# Editing a minibinder against a Donghicola acetyltransferase

The target is a putative acetyltransferase from Donghicola, or possibly one domain of it. The site spans strands, loops and short stretches of helix, offering both nonpolar surface and exposed backbone.

Target sequence: MSAQLTLAVSEDYPRLAPLMEALDIEIGVAHDAVAREAAIMPLLEGSPLGAVYIIGPTRAPIGFLVMTLTWSLDYGGIMASVREIYVRPGVRGRGIAPEALTALVAPLRAGGVRALGIEIDPSNSTGQSVYARALFQPRPSVSMMVRKL

The starting minibinder, 94 residues long: PSFAREAVEKAAALGDLKSLKEGRAALKHQFIDGFDPDADDLDEQDAELNELYDQLTSAIQAAIAKATTPDEAMQLAQLFLMAEKVNASWKRLQ

Co-folded model of the target and the binder:
């Protein structure tokens, strides 16, 4: 079964919400359903700042990814950044995540996007190998420090 | 011609950001906001949306190729994504 990638809309949220909760549990983040919905719904409804994609059948998704758009100095143009990517544990190891990331390339290029990045846990060496096979390369000279406002 | 067709054809002819934004808004208004699941011409509407969506996204891509400022490039990339969301919404309603 090849990975299907579909741009999500607000009517998809009930099917996405359990997957987002599962991701939060898996990474050890306290799941706040109200805050999650508030953060995601604008991306489903038409915000120009990003999008959510369904991985797998739209009526029975096996995963999702969340993407935002920013201006990149490094690439001199619009960059898309995958902020989250999740595939159900039972179907992992089948190349679904790298296939989904690769499926983003054509529509992003069509929209004028110059680069595609992904946020990864630096301790996840298996994940790094997977993304390298999808032609992602690390940016070793930078890290992010955050001050909440 | 339909409201959306007129707006999208104008956007394709002018190619400026304002007209392209109006074309996307017209698609959403006519096909998403005006959606009637009981209409007897949904197949014809689907064909019209597919045609106009292709015309609009092609016009946005042409504008992207011509963009000369970062702000223009960003707004066009965002508009392309917003147009894709209209098409995705239509497919969910079907």

The binder meets the site with helices 3 and 4. All structures and binding effects here are predicted by computation, not measured in a laboratory. Each design edits the current lead, the best binder so far, and is compared with it.

## Design 1

Binder Phe80 rests on target Ala110 and Gly111, and Ser89 grazes target Val9. Arg92 reaches the target's Val9, Asp12 and Leu7 backbone. Statement: p.Phe80Arg + p.Ser89Lys + p.Arg92His would impair recognition. True?

Prediction: Not true; recognition improves, and this becomes the current lead. Lys89 forms a salt bridge with target Glu11. That may outweigh His92 losing the Asp12 salt bridge and Leu7 hydrogen bond, and Arg80 losing Gly111, but no edit is isolated.

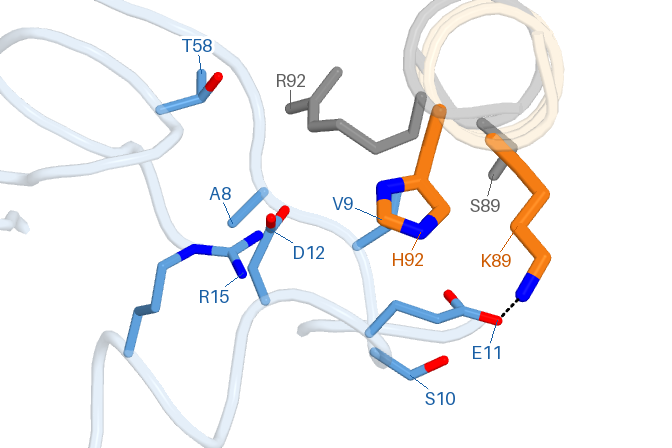
Binder edits p.Arg92His + p.Ser89Lys near target Val9, Glu11 and Asp12, with old side chains gray, new ones orange and target residues blue. Only one of the repeated predictions is pictured each time, with dashes for its possible hydrogen bonds; a bond that most other predictions lack is treated as absent in the text.

## Design 2

Binder Gln61 contacts target Ala110, Ile64 contacts Gly111, and Ala77 skims Leu69, Ile78 and Gly111. Is p.Gln61Asn + p.Ile64Phe + p.Ala77Ile neutral for binding?

Prediction: No, it is detrimental, so the current lead stays. Ile77 gains packing against the target, but Phe64 shifts to Gly112 and the shorter Asn61 hardly reaches Ala110. The added bulk may fit poorly.

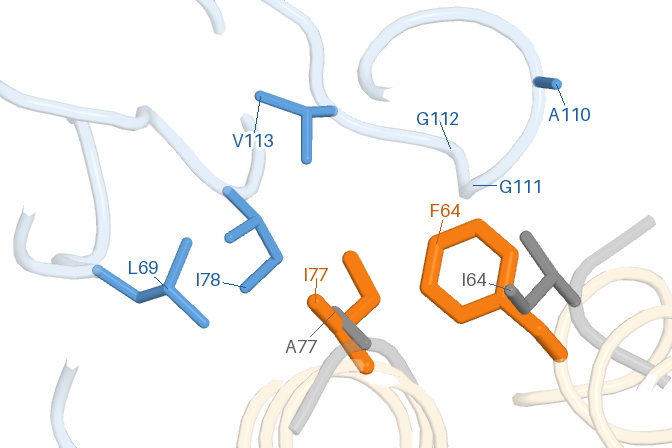
p.Ala77Ile + p.Ile64Phe near target Ile78, Gly111, Gly112 and Val113.

## Design 3

Binder Gln61 and Arg80 both lie against target Ala110, and Gln78 against Pro48. Would p.Gln61Met + p.Gln78Met + p.Arg80Trp strengthen the grip?

Prediction: No, binding stays roughly where it was, and the edits are not kept. Both methionines retain the old contacts, while Trp80 moves onto target Pro107, Leu108 and Gly111. Gains and losses may cancel.

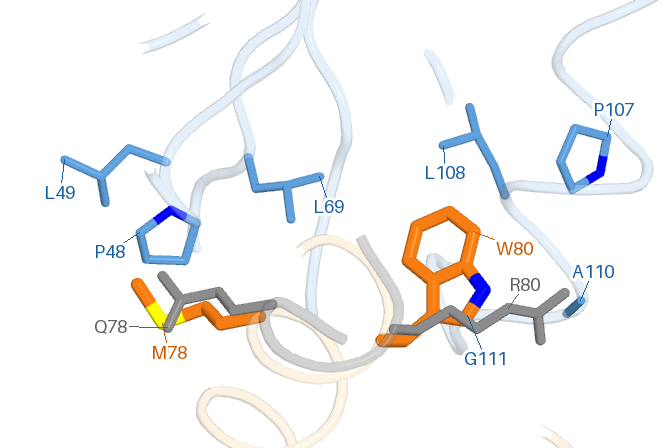
p.Arg80Trp + p.Gln78Met near target Pro48, Pro107, Leu108 and Gly111.

## Design 4

Binder Lys85 hydrogen-bonds to the backbone of target Leu43, Ser47 and Gly50, and touches Leu7, Gly46 and Ala51. Can you say whether the binder attaches better after p.Lys85Arg?

Prediction: No, it attaches less well, and Lys85 stays. Arginine trades the Leu43 hydrogen bond for one to Gly46 and loses Ala51. Lysine's compact charged tip probably fits this backbone pocket better than arginine's broad, flat one.

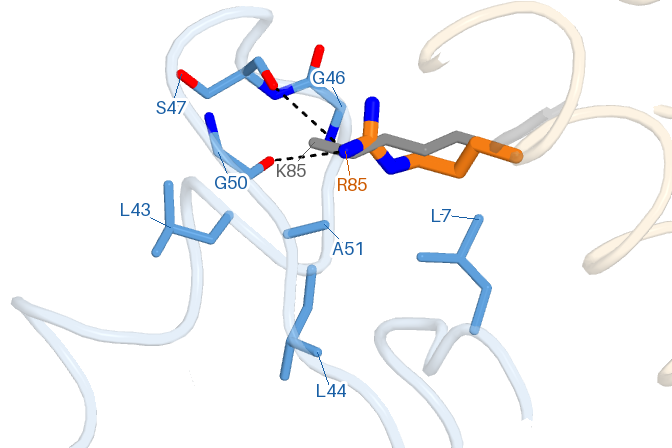
p.Lys85Arg among target Leu43, Gly46, Ser47, Gly50 and Ala51.

## Design 5

Binder His92 leans on target Val9 and Glu11. Is it correct that p.His92Arg outperforms the current lead?

Prediction: Correct, and it takes over as the current lead. The restored arginine regains its salt bridge with target Asp12 and its hydrogen bond to the Leu7 backbone. Its reach and dependable positive charge likely explain the gain.

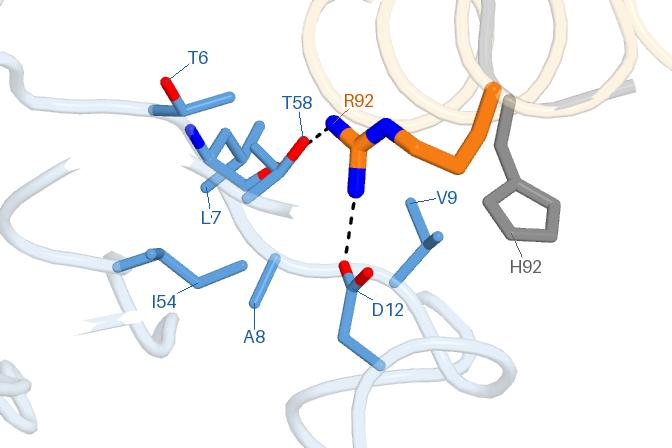
p.His92Arg near target Leu7, Val9 and Asp12.

## Design 6

Binder Ala77 skims the target around Ile78, Leu81 covers Gly50 and Ala51, and Ala88 meets Leu7. What does p.Ala77Leu + p.Leu81Ile + p.Ala88Met do to target engagement?

Prediction: Much weaker engagement; the edits are dropped. Leu77 packs more widely and Met88 keeps target Leu7, but Ile81 leaves Gly50 and Ala51 for Leu69. Larger or differently branched side chains may unseat helix 4.

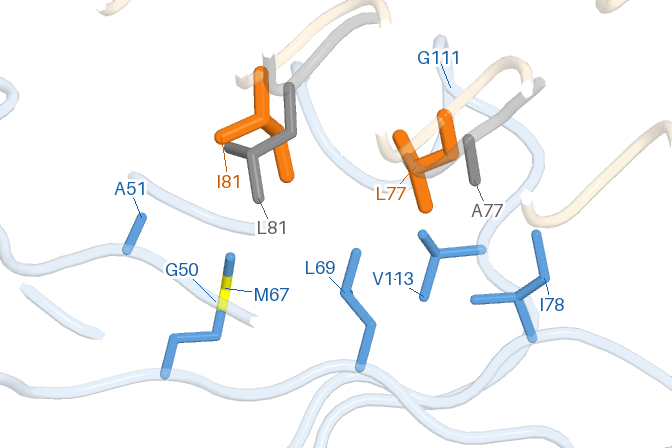
p.Leu81Ile + p.Ala77Leu near target Gly50, Ala51, Leu69 and Ile78.

## Design 7

Binder Gln61 touches target Ala110, Pro70 touches Trp71, and Leu81 covers Gly50 and Ala51. Statement: p.Gln61Leu + p.Pro70Val + p.Leu81Arg would impair recognition. True?

Prediction: True, and severely, so the current lead stands. No reliable bound arrangement emerges, so there are no new contacts to read. Burying a charge at position 81 is a plausible but unproven cause.

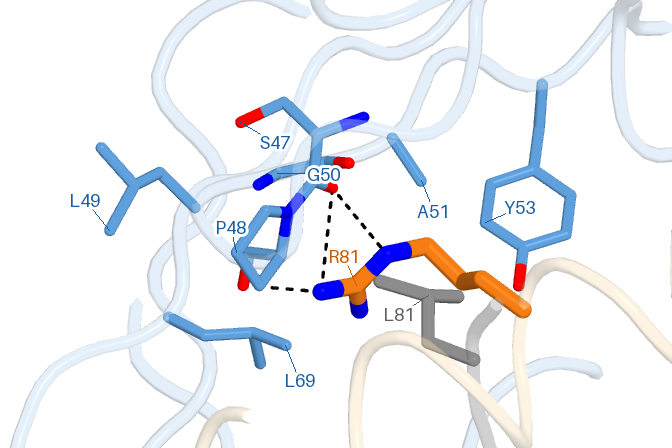
p.Leu81Arg near target Gly50, Ala51 and Leu69.

## Design 8

Binder Ile64 sits on target Gly111 and Pro70 on Trp71, while Ala73 just brushes Ile78. Is p.Ile64Phe + p.Pro70Trp + p.Ala73Leu a neutral change?

Prediction: No, it is highly detrimental and is discarded. Phe64 adds target Gly112, Trp70 adds Gly76 and Gly77, and Leu73 still only brushes Ile78. Binder Gln61 and Lys85 lose packing, so the bulk may shift the binder.

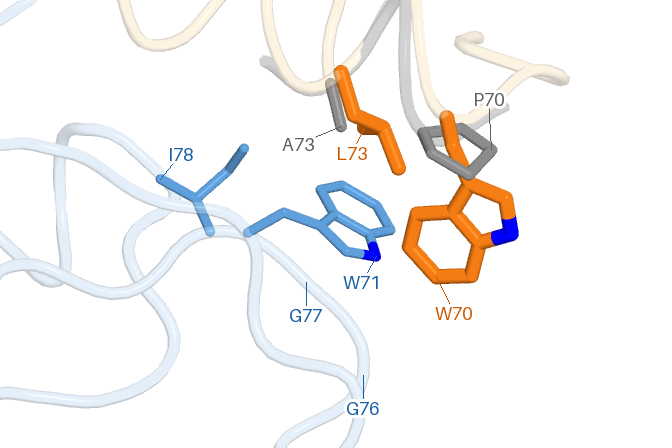
p.Pro70Trp + p.Ala73Leu near target Trp71, Gly76, Gly77 and Ile78.

## Design 9

Binder Ile64, in helix 3, lies against target Gly111. Would p.Ile64Lys strengthen the grip?

Prediction: No, it weakens the grip greatly, and Ile64 stays. Lysine contacts target Gly112 instead, and binder Arg80 loses Ala110. This glycine-rich surface probably prefers a compact nonpolar partner to a long, charged one.

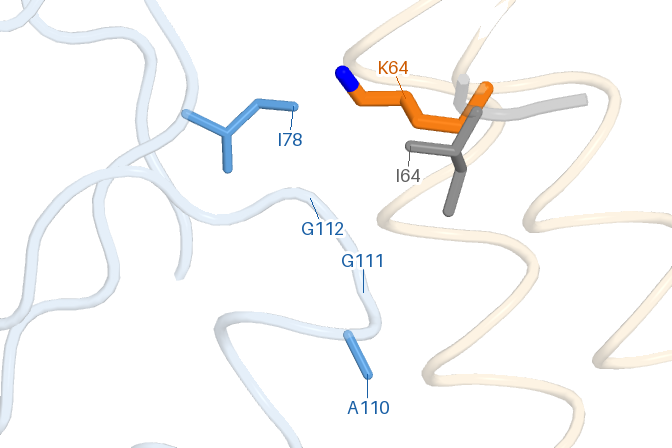
p.Ile64Lys near target Ala110, Gly111 and Gly112.

## Design 10

Binder Ala73, early in helix 4, has only glancing contact with target Ile78. Does the binder attach better after p.Ala73Pro?

Prediction: No, it attaches less well, so the edit is dropped. Proline reaches target Ile78 no better. The contacts do not explain the loss, though proline may strain the helix.

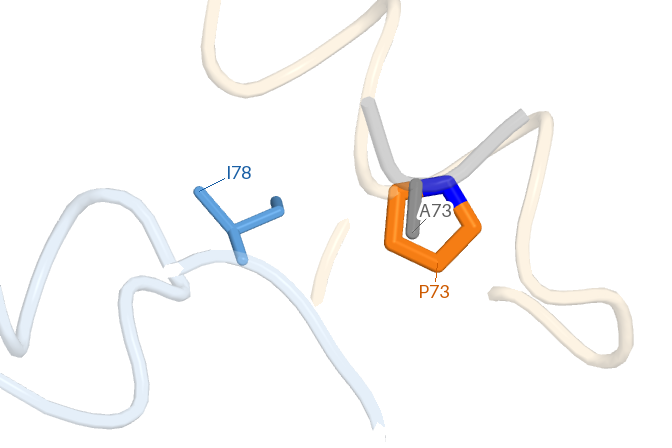
p.Ala73Pro beside target Ile78.

## Design 11

Binder Ala73 still sits at the fringe of target Ile78. Is it correct that p.Ala73Gln outperforms the current lead?

Prediction: Correct, and Gln73 is carried forward. It touches target Trp71 and Ile78 only lightly, so contacts explain little. A longer, uncharged, helix-friendly side chain may suit this edge.

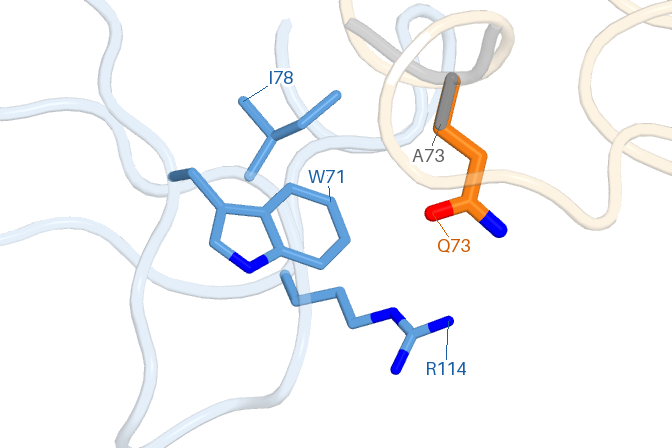
p.Ala73Gln near target Trp71, Ile78 and Arg114.

## Design 12

Binder Arg80 rests on target Ala110. What do you expect of p.Arg80Phe?

Prediction: Probably stronger engagement, making this the current lead. The restored phenylalanine covers target Ala110 and Gly111, and binder Gln61 regains a hydrogen bond to the Ala110 backbone. A flat ring likely suits this shallow surface. With both of its companion edits reversed to advantage, Lys89 looks like the source of the gain in design 1.

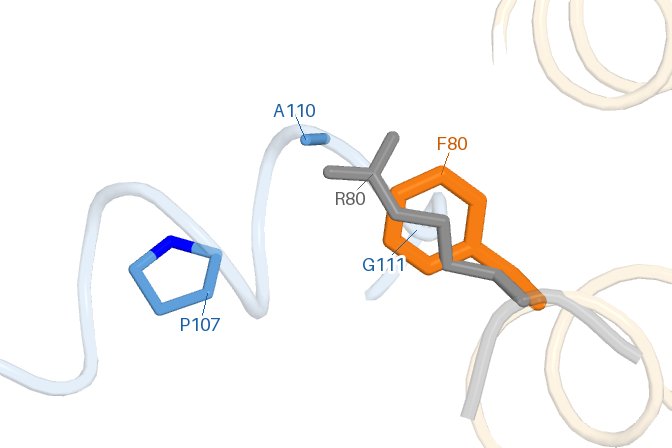
p.Arg80Phe near target Pro107, Ala110 and Gly111.

## Design 13

Binder Gln78 lies against target Pro48. Statement: p.Gln78Met would impair recognition. True?

Prediction: True, so Gln78 stays. Methionine keeps target Pro48, but binder Gln73 loses Trp71, Met74 loses Thr70, and Leu81 trades Met67 for Leu69. The cost may be indirect, and may have been masked in design 3.

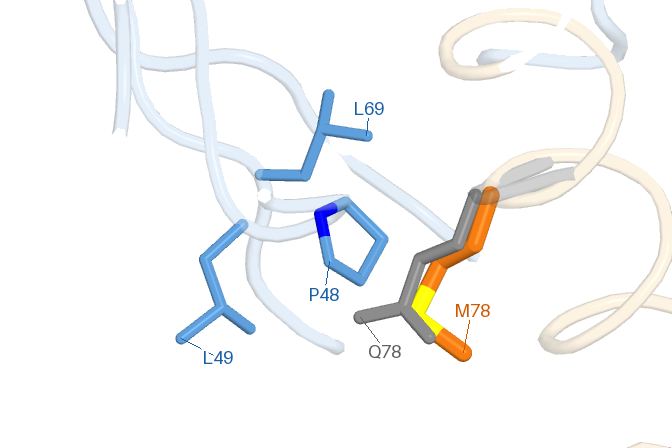
p.Gln78Met near target Pro48, Leu49 and Leu69.

## Design 14

Binder Gln73 now packs against target Trp71 and Ile78, Lys85 fills its backbone pocket, and Lys89 pairs with Glu11 and hydrogen-bonds to Ser10. Is p.Gln73Ser + p.Lys85Arg + p.Lys89Glu neutral?

Prediction: No, it is very detrimental, and the current lead holds. Ser73 scarcely reaches the target, and Arg85 again loses Ala51. Glu89 keeps only Val9 and may be repelled by target Glu11. All could contribute.

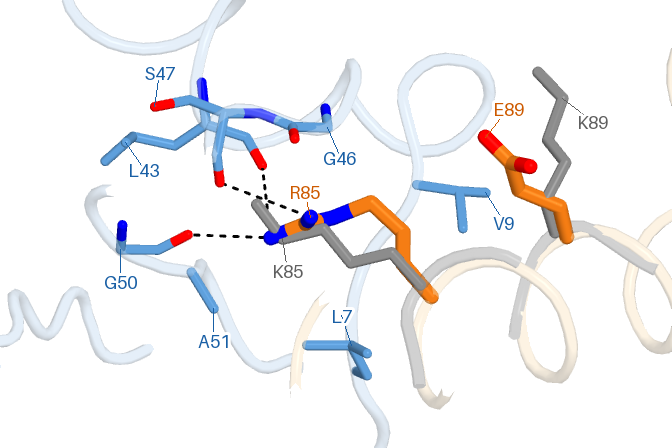
p.Lys85Arg + p.Lys89Glu near target Val9, Leu43, Gly46, Ser47 and Gly50.

## Design 15

Binder Met74 nestles against target Thr70, Trp71 and Ile78. Would p.Met74Tyr strengthen the grip?

Prediction: No, it weakens the grip, and Met74 stays. Tyrosine gains a hydrogen bond to the target's Leu69 backbone, but both it and binder Gln73 lose Trp71. Flexible methionine probably follows this surface better than a rigid ring.

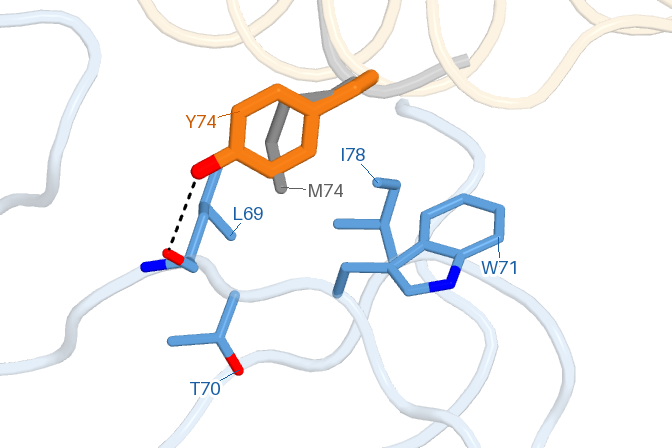
p.Met74Tyr near target Leu69, Thr70, Trp71 and Ile78.

## Design 16

Binder Gln73 contacts target Trp71 and Ile78. Can you say whether the binder attaches better after p.Gln73Lys?

Prediction: No, it attaches less well, so Gln73 stays. Lysine keeps target Trp71 but loses Ile78. Length alone seems insufficient, and a charge may be unwelcome here.

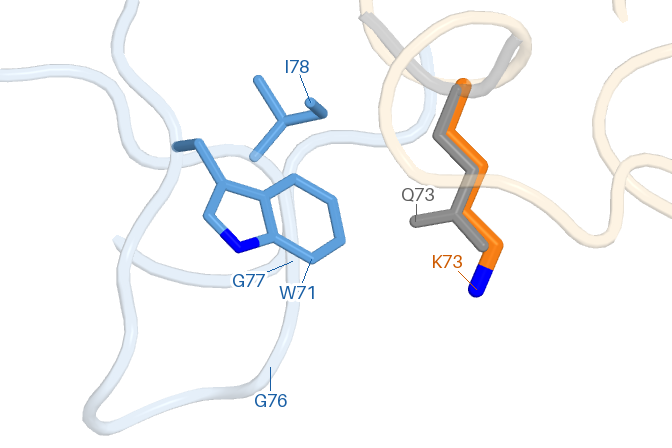
p.Gln73Lys near target Trp71, Gly76, Gly77 and Ile78.

## The resulting binder

Design 12 is the best overall. It differs from the start only by p.Ala73Gln + p.Ser89Lys, yet is predicted to bind far better, with a confidently modelled interface.

Its sequence: PSFAREAVEKAAALGDLKSLKEGRAALKHQFIDGFDPDADDLDEQDAELNELYDQLTSAIQAAIAKATTPDEQMQLAQLFLMAEKVNAKWKRLQ

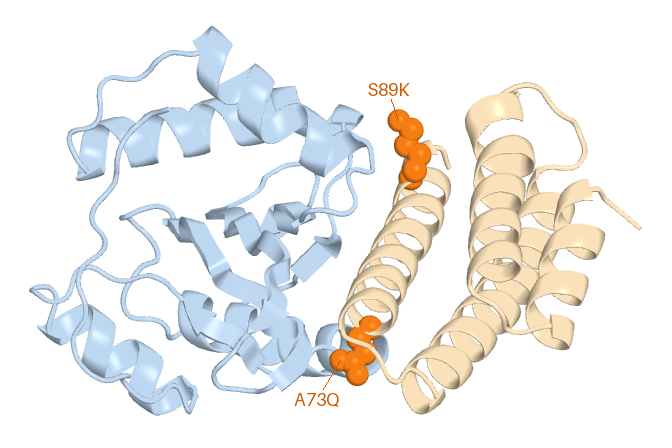
The whole final complex, with the target pale blue, the binder pale orange and side chains that differ from the start as orange spheres.

## What this target wants

The predictions favor positive charges along the later part of helix 4: binder Lys85 in the target's backbone pocket, Lys89 beside target Glu11, and Arg92 beside target Asp12.

They favor close-fitting nonpolar side chains elsewhere: binder Ile64 and Phe80 around target Gly111, and Met74 against target Trp71 and Ile78. Uncharged glutamine does best among the residues tried at binder positions 73 and 78. Binder Gln61, Pro70, Ala77, Leu81 and Ala88 look worth keeping, though each was changed only alongside other edits.

The predictions disfavor lysine at binder position 64 or 73, proline at 73, tyrosine at 74, methionine at 78, arginine at 80 or 85, and histidine at 92. Extra bulk that gains contacts locally often costs others nearby.